Student: The target is the UPF0358 protein SAMEA4384403_01712 from Mammaliicoccus.

Target sequence: MHYDAEICQKAYDQLYNDSEKILQLIKVQMDNLTMPQCPLYEEVLDTQMFGLQKEVDFAVQIGLVDREKGQTLMASLEKELSKLHDAFTNA

Starting nanobody: QVQLQESGGGLVQAGGSLRLSCAASGRTSSVYYMGWFRQAPGKEREFVAAIAWRVDRTYDADSVKGRFAISRDNAKNTVYLQMNSLKPEDTAVYYCAAKRGFSEDWGEDDFAYWGQGTQVTVSS

The predicted pose of the binder on its target:
């Protein structure tokens, strides 16, 4: 299937915006590590990542977003999330 | 670096049950799935089951669906594979594996860390 470049960019921009929302949640938790932490936040963040992975998979499967671009977006966010999980384990 | 240690393998009669355990240690913070693979003599290693580390999501291969159940105990950093209604064709070395990403791709190359394996033998 072949799409206009503008629609493909709009799809990627939406995925990027969604990834930034998750990154913001990660940053809030990183800034609050000295407060009592609820174990459910780890589950909530992982749940958000599963949702984003499904969005990326959909966009890649229908040809709106390049597989490599989708993988790179997920990998960068996975790296940031792992830092937070490290901090929870070590705090 | 994540280290995985399987246990619980052995010899069991057809129709019987066995529970495998896999203890994870090291930097498990980057692990998002744990899973089991198996390899019968002369065959390629095949996916059996996977479980998300922090969310209640599981995946089973069709060949074991309804007979095997994967579970976890995060307090012990351990995953389990409950194997029921065992058949001679379930005979294999079972490997524990860990995955660092959220994708639902279950190939050998998608898993970053591996245990050394535990033998399961099902006699007829």
């Amino acid at each position: 299937m072949h799409y206009d470049a503008e629609i493909c960019q709009k799809a990627y921009d939406q995925l990027y915006n969604d990834s930034e929302k998750i990154l913001q949640l990660i940053k809030v938790q990183m800034d609050n590590l000295t407060m009592p932490q609820c174990p459910l936040y780890e589950e909530v963040l992982d749940t958000q990542m599963f949702g984003l992975q499904k969005e990326v998979d959909f966009a890649v499967q229908i040809g709106l977003v390049d597989r490599e671009k989708g993988q790179t977006l997920m990998a960068s966010l996975e790296k940031e999330l792992s830092k937070l999980h490290d901090a929870f384990t070590n705090a | 670096q994540v280290q995985l240690q399987e246990s619980g393998g052995g010899l069991v009669q057809a129709g019987g049950s066995l529970r495998l355990s896999c203890a994870a240690s090291g930097r498990t913070s980057s692990v998002y799935y744990m899973g089991w693979f198996r390899q019968a003599p002369g065959k390629e290693r095949e996916f059996v089951a996977a479980i998300a580390w922090r969310v209640d999501r599981t995946y089973d291969a069709d060949s074991v669906k309804g007979r095997f159940a994967i579970s976890r105990d995060n307090a012990k950093n351990t995953v389990y594979l409950q194997m029921n209604s065992l058949k001679p064709e379930d005979t294999a070395v079972y490997y524990c594996a860990a995955k660092r990403g959220f994708s639902e791709d279950w190939g050998e190359d998608d898993f970053a860390y591996w245990g050394q394996g535990t033998q399961v033998t099902v006699s007829s």

Tutor: All the structures here are predicted, and every judgment of binding is computed from their interfaces rather than measured.

Student: Numbering each chain sequentially, the binder's Phe102 in CDR3 sits against the target's Asp46, Met49, Phe50, Gln53, Glu78 and Leu81, and its backbone hydrogen-bonds to Glu78. Is F102W a help, a hindrance or neither?

Tutor: A large predicted hindrance. The variant has no reliable placement on the target. Tryptophan is still aromatic, but its double ring may be too big for such an enclosed spot.

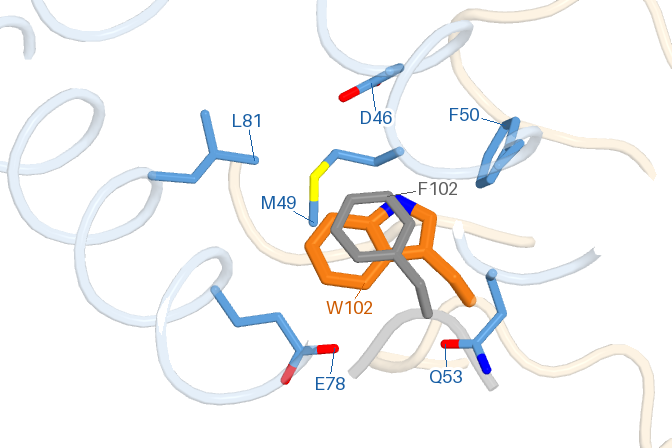
F102W beside the target's Met49, Phe50 and Leu81, with the old side chain gray, the new one orange and target residues blue. Dashes in these pictures mark polar contacts in a single prediction; some don't hold up in repeat predictions, and the text doesn't count them.

Student: True or false: F102L, putting a smaller side chain among those same target residues, would boost predicted affinity.

Tutor: False; it falls sharply, again without a trustworthy pose. Leucine is hydrophobic but branched, so this spot seems to need a particular shape as well as a nonpolar surface.

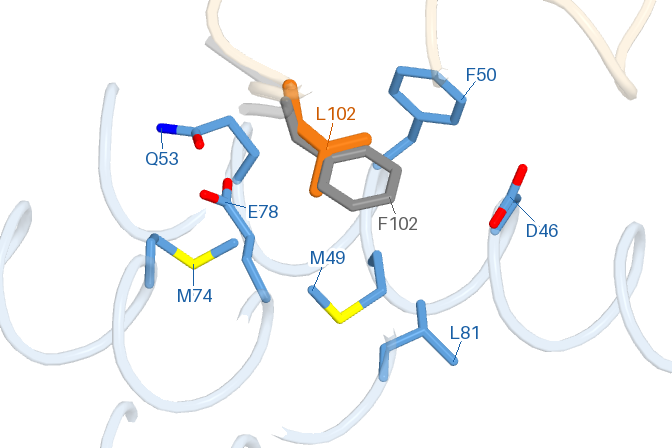
F102L with the target's Met49, Phe50, Met74 and Leu81.

Student: The binder's Tyr33 in CDR1 rests against the target's Phe50. Is Y33S worth making?

Tutor: Probably not; binding is predicted to drop steeply, and no convincing complex forms. Serine keeps a hydroxyl but lacks the ring, which may both cover Phe50 and support the neighbouring binder loops.

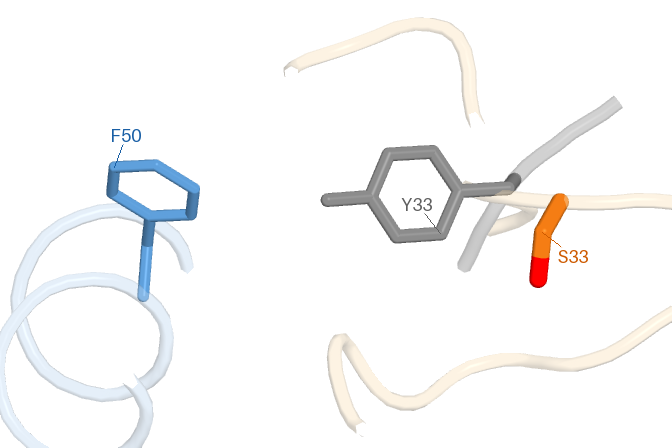
Y33S beside the target's Phe50.

Student: Back to the binder's Phe102, whose target neighbours include the acidic Asp46 and Glu78. Is F102R likely to hurt the interaction?

Tutor: Yes, badly, with no dependable pose predicted. Despite those acids, a charge probably sits poorly beside the target's Met49 and Leu81. Together with tryptophan and leucine, this suggests a close fit to phenylalanine.

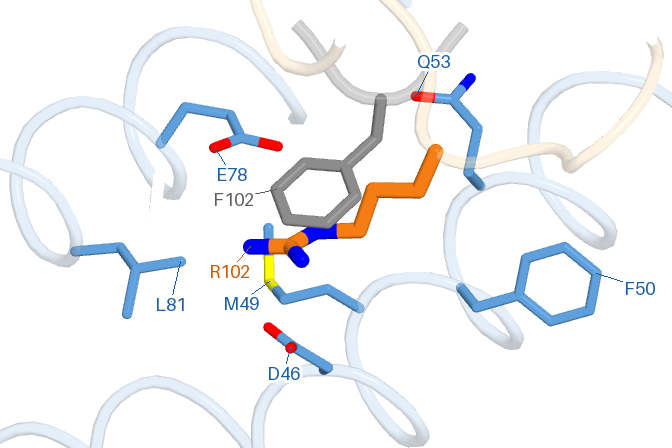
F102R among the target's Asp46, Met49, Glu78 and Leu81.

Student: The binder's Arg100 in CDR3 only grazes the target's Glu78. What is your verdict on R100D?

Tutor: A predicted help, so this variant becomes the working design. Asp100 also just grazes Glu78, and the contacts don't explain the gain. Charge alone would argue for keeping arginine near an acid, so the effect may lie in how the loop is shaped.

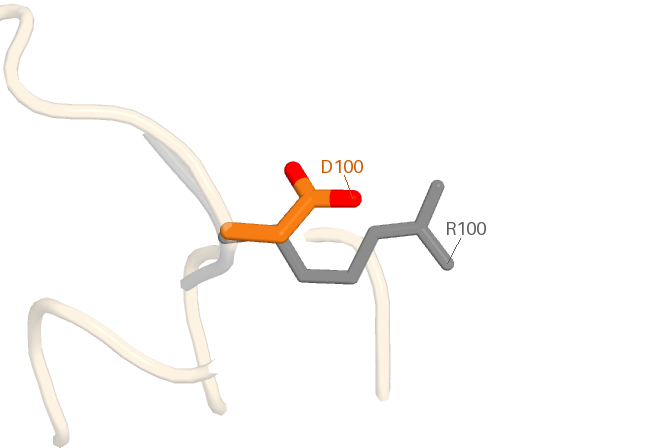
R100D, with no target residue close enough to be drawn.

Student: In the working design, the binder's Tyr32 in CDR1 lies against the target's Asp46, Glu78 and Leu81 and hydrogen-bonds to the backbone of Glu78 and Ser82. True or false: Y32G would raise predicted affinity.

Tutor: False; it goes far down. The binder adopts a different pose, with Gly32 just brushing the target's Tyr16. Losing both ring and hydroxyl probably removes an anchor for the original arrangement.

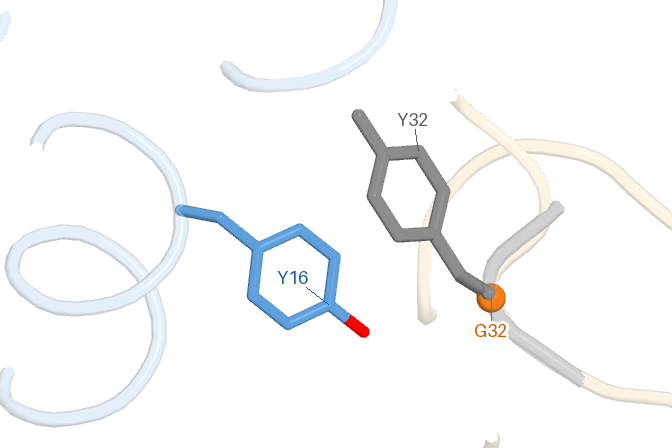
Y32G near the target's Tyr16, with the old binder laid onto the new pose.

Student: I'm thinking about V55R in CDR2, where the binder's valine contacts the target's Phe50. Worth it?

Tutor: Probably, yes. A gain in binding is predicted, and it joins R100D in the working design. Arg55 reaches the target's Asp46 and Thr47 as well as Phe50, although the binder's Tyr33, Ala52 and Phe102 lose their contact with Phe50. The long, positive side chain plausibly suits this acidic stretch of helix, though no salt bridge appears.

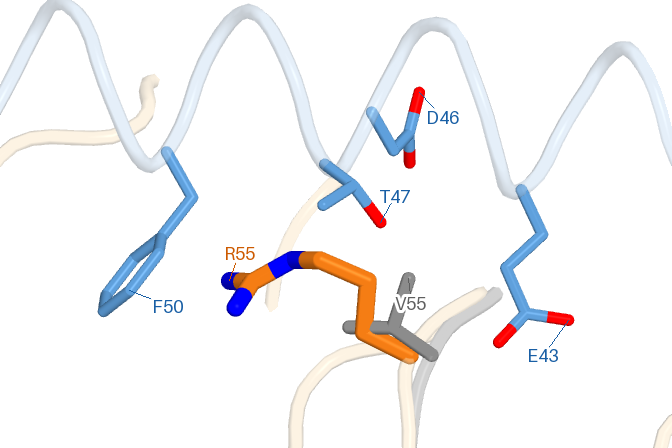
V55R with the target's Glu43, Asp46, Thr47 and Phe50.

Student: The binder's Gly101 in CDR3 makes only glancing contact with the target's Glu78. Would G101L harm the interaction?

Tutor: Yes, severely, according to the prediction, which finds no secure binding position. There may be no room for a side chain here, or the loop may need glycine's backbone freedom to seat the binder's Phe102.

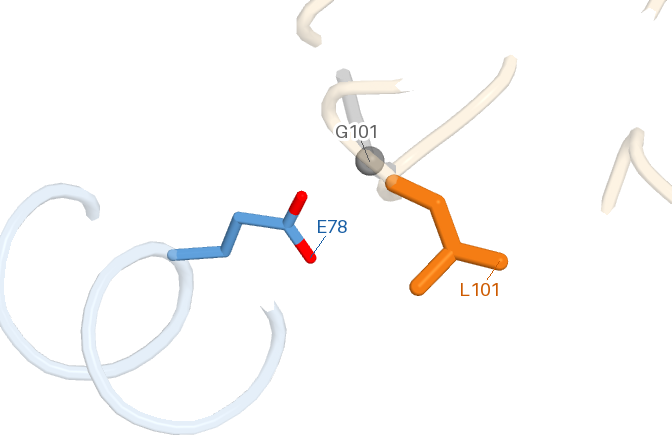
G101L near the target's Glu78, with the variant laid onto the earlier design's pose.

Student: The binder's Arg57 in CDR2 leans on the target's Phe50 but lies close to the target's Lys54, another positive charge. Does R57A help, hinder or do neither?

Tutor: Neither, really; predicted binding is about the same, and the working design keeps arginine. Ala57 has no consistent contact with the target. Lost packing and relieved repulsion may cancel, or both may be minor.

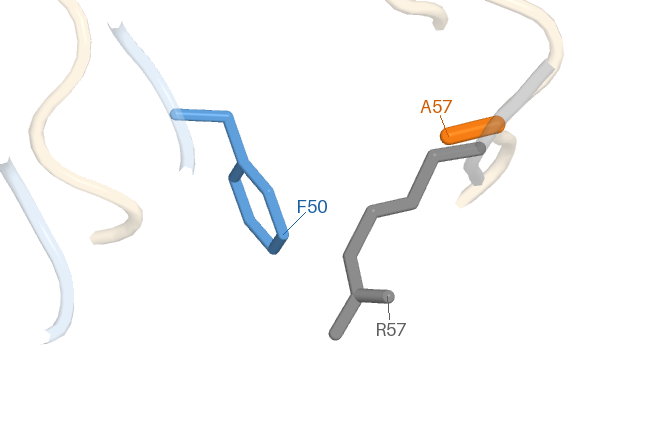
R57A beside the target's Phe50.

Student: The binder's Tyr32 has its ring against the target's Asp46, Glu78 and Leu81, plus those hydrogen bonds to the Glu78 and Ser82 backbone. True or false: Y32F would strengthen predicted binding.

Tutor: False; it weakens. Phe32 still meets Glu78 and Leu81, but the hydrogen bonds and the Asp46 contact go, and the binder's Arg27 loses a hydrogen bond to Ser82. The drop is smaller than with glycine, suggesting that ring and hydroxyl each contribute.

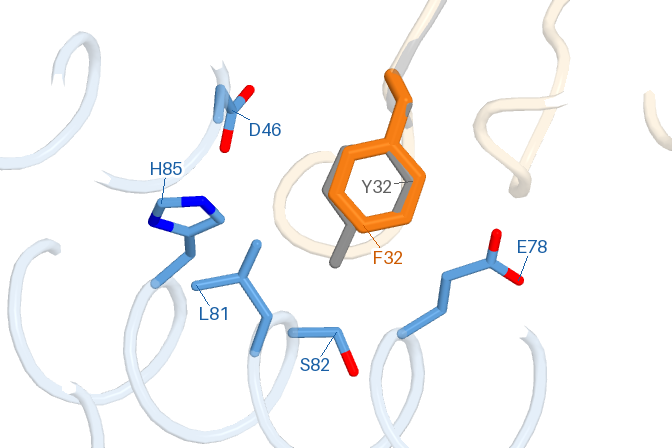
Y32F with the target's Asp46, Glu78, Leu81 and Ser82.

Student: The binder's Arg54 in CDR2 contacts the target's Asp46 and His85, forming a salt bridge with Asp46. Is R54H worth a try?

Tutor: Probably not; a large fall in binding is predicted, and the pose becomes uncertain. Histidine is shorter and mostly uncharged at neutral pH, so it likely cannot sustain that salt bridge.

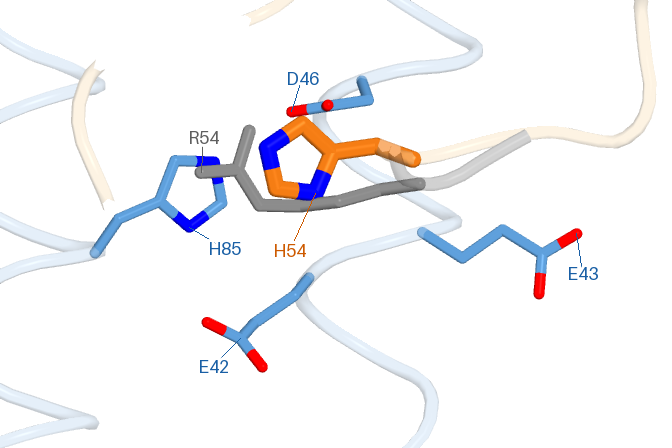
R54H near the target's Asp46 and His85, with the variant laid onto the earlier design's pose.

Student: The binder's Ser103 in CDR3 hydrogen-bonds through its backbone to the target's Gln53. Is S103R likely to hurt?

Tutor: Yes, it is expected to, and serine stays. Arg103 lies along Gln53 and forms a salt bridge with the target's Asp57, while the binder's Phe102 regains contact with Phe50. However, the backbone hydrogen bond is gone and the new charge sits near the target's Arg67. Those costs may outweigh the gains.

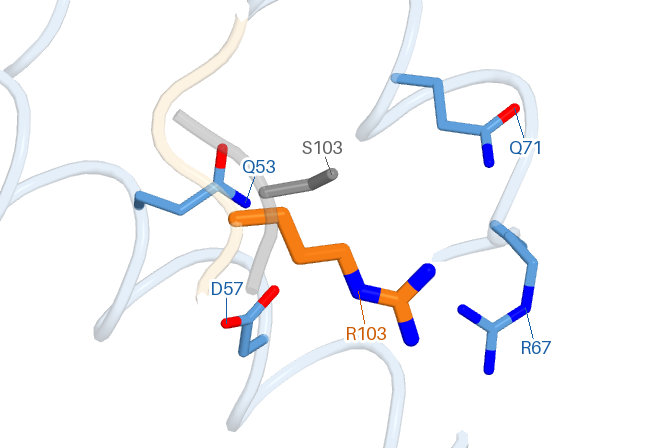
S103R with the target's Gln53, Asp57 and Arg67.

Student: The binder's Asp105 in CDR3 is just within reach of the target's Arg67. How do you judge D105E?

Tutor: It is predicted to make little difference, so it isn't carried forward. The longer Glu105 does form a salt bridge with Arg67. At the edge of an interface, where water competes for both charges, such a pair may add little.

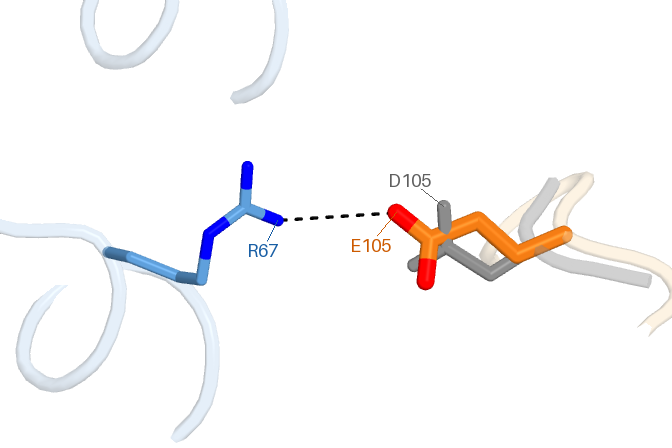
D105E beside the target's Arg67.

Student: Return to the binder's Gly101, which skims the target's Glu78. True or false: G101A would improve predicted affinity.

Tutor: False; it drops steeply, and the binder has no credible docking position. Even a methyl group is poorly tolerated, as leucine was, which points to very tight space or a backbone shape that favors glycine.

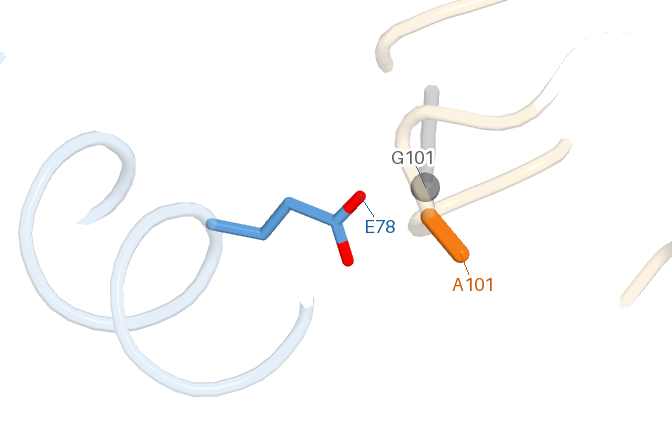
G101A near the target's Glu78, with the variant laid onto the earlier design's pose.

Student: The binder's Arg55 lies across the target's Asp46, Thr47 and Phe50. Would R55Y be worthwhile?

Tutor: Probably not; predicted binding is much poorer, with no well-defined complex. Valine was tolerated here and arginine did better, so charge isn't essential. A broad, rigid ring may simply fail to fit where a small or flexible side chain can.

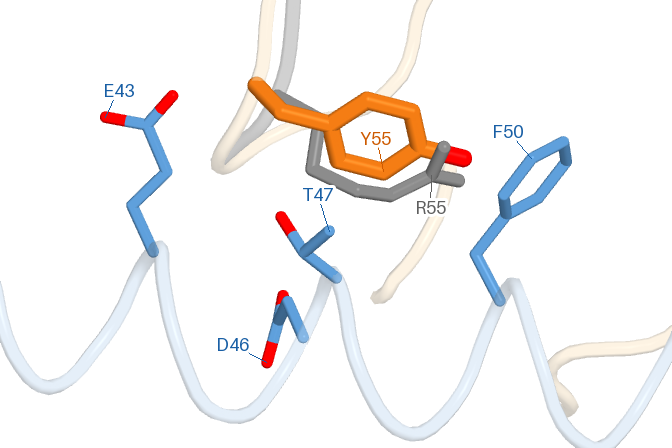
R55Y near the target's Asp46, Thr47 and Phe50, with the variant laid onto the earlier design's pose.

Student: The binder's Tyr32 touches the target's acidic Asp46 and Glu78 along with Leu81, and bonds to the target's backbone. Would the mutation Y32K damage the interaction?

Tutor: Yes, heavy damage is predicted. Lys32 only brushes the target's Leu81 and His85. The binder's Phe102 regains Phe50 but loses its hydrogen bond to Glu78, Arg27 loses its bond to Ser82, and Ser29 no longer rests against Asp86. Apparently a positive charge cannot replace tyrosine's ring and well-placed hydroxyl.

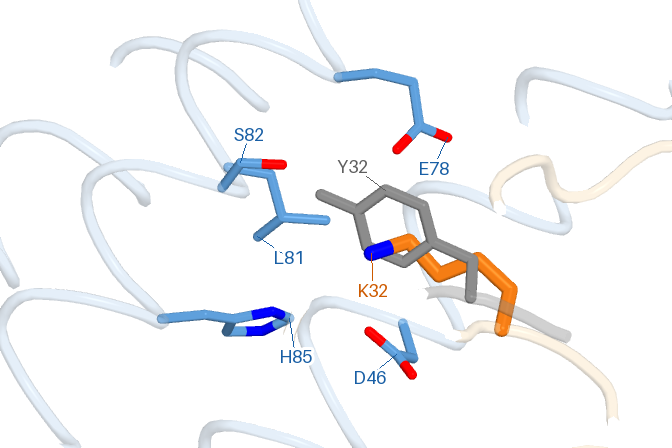
Y32K with the target's Asp46, Glu78, Leu81 and His85.

Student: The binder's Ser29 in CDR1 sits against the target's His85 and Asp86, with a hydrogen bond to Asp86. Is S29G a help, a hindrance or neither?

Tutor: A predicted help, and it enters the working design. Gly29 hydrogen-bonds to Asp86 through its backbone, while the binder's Arg27 gives up its hydrogen bond to Ser82 and its salt bridge with Asp86. Those losses leave the gain unexplained, though glycine may let the loop settle more comfortably.

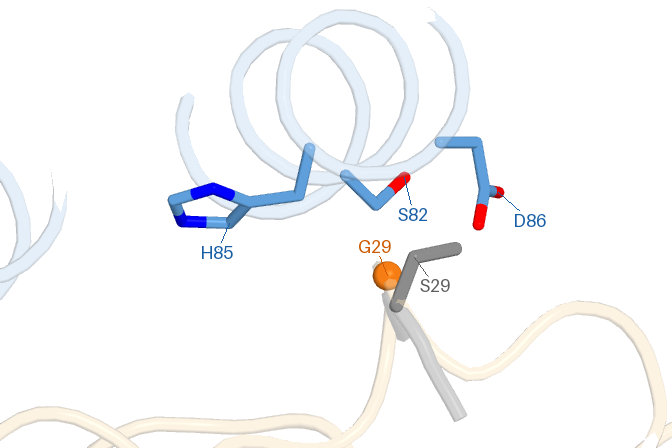
S29G with the target's Ser82, His85 and Asp86.

Student: The binder's Arg27 in CDR1 now has only slight contact with the target's Asp86. True or false: R27S would increase predicted affinity.

Tutor: False; it falls a long way. Ser27 makes no lasting target contact, the pose shifts, and the binder's Arg54 loses a hydrogen bond to the target's His85. Arginine's faint contact hardly explains so large an effect; it may steady the loop or offer general attraction to this acidic surface.

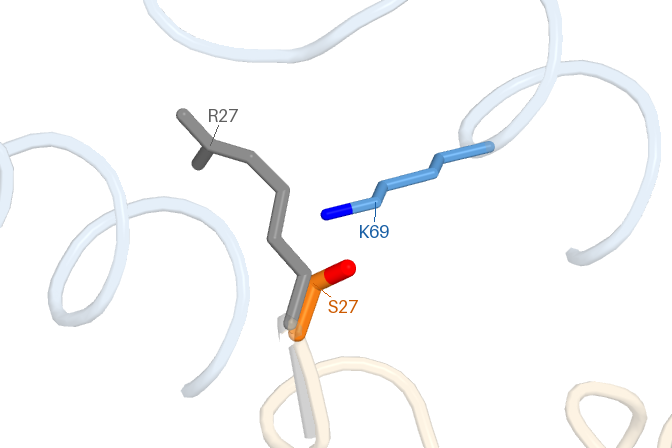
R27S near the target's Lys69, with the old binder laid onto the new pose.

Student: Which design comes out best overall?

Tutor: The one carrying R100D, V55R and S29G. It is predicted to bind far better than the starting nanobody, and its interface is modelled with confidence.

Its sequence is: QVQLQESGGGLVQAGGSLRLSCAASGRTGSVYYMGWFRQAPGKEREFVAAIAWRRDRTYDADSVKGRFAISRDNAKNTVYLQMNSLKPEDTAVYYCAAKDGFSEDWGEDDFAYWGQGTQVTVSS

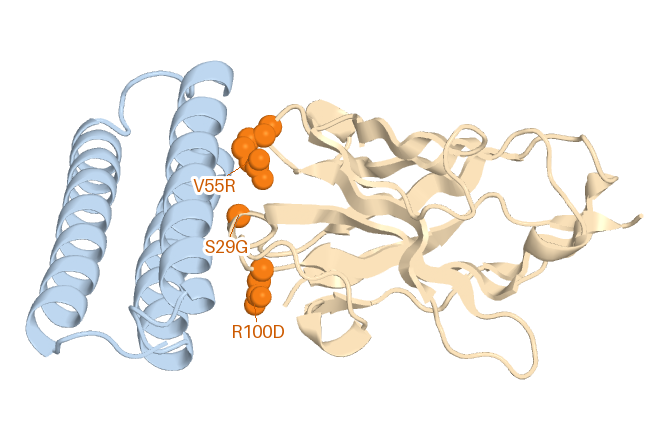
The whole final complex, with the target pale blue, the binder pale orange and the side chains that differ from the start as orange spheres.

Student: So what does this target want from a binder?

Tutor: The predictions favor two closely fitted aromatic residues against its helices. One is the binder's Phe102, among the target's Asp46, Met49, Gln53, Glu78 and Leu81, with glycine before it at 101. The other is the binder's Tyr32, whose ring meets Leu81 and whose hydroxyl appears to bond to the backbone of Glu78 and Ser82.

Around the target's Asp46, they favor long, positive side chains: the binder's Arg54 for the salt bridge, and Arg55 stretching over Thr47 and Phe50. Toward the edges, the binder's Gly29 and Ser103 make backbone hydrogen bonds to the target's Asp86 and Gln53. The binder's Glu104 pairs with the target's Lys54, though no variant tests its importance. Asp100 and Arg27 are preferred in the binder despite their slight contacts, and Tyr33 looks worth keeping, while positions 57 and 105 tolerate the mutations tried.

The predictions argue against resizing the binder's aromatic anchors, adding a side chain at 101, or putting histidine at 54 or tyrosine at 55. They also discourage adding positive charge just because a target acid is nearby, since at binder positions 32, 102 and 103 that lowers predicted binding.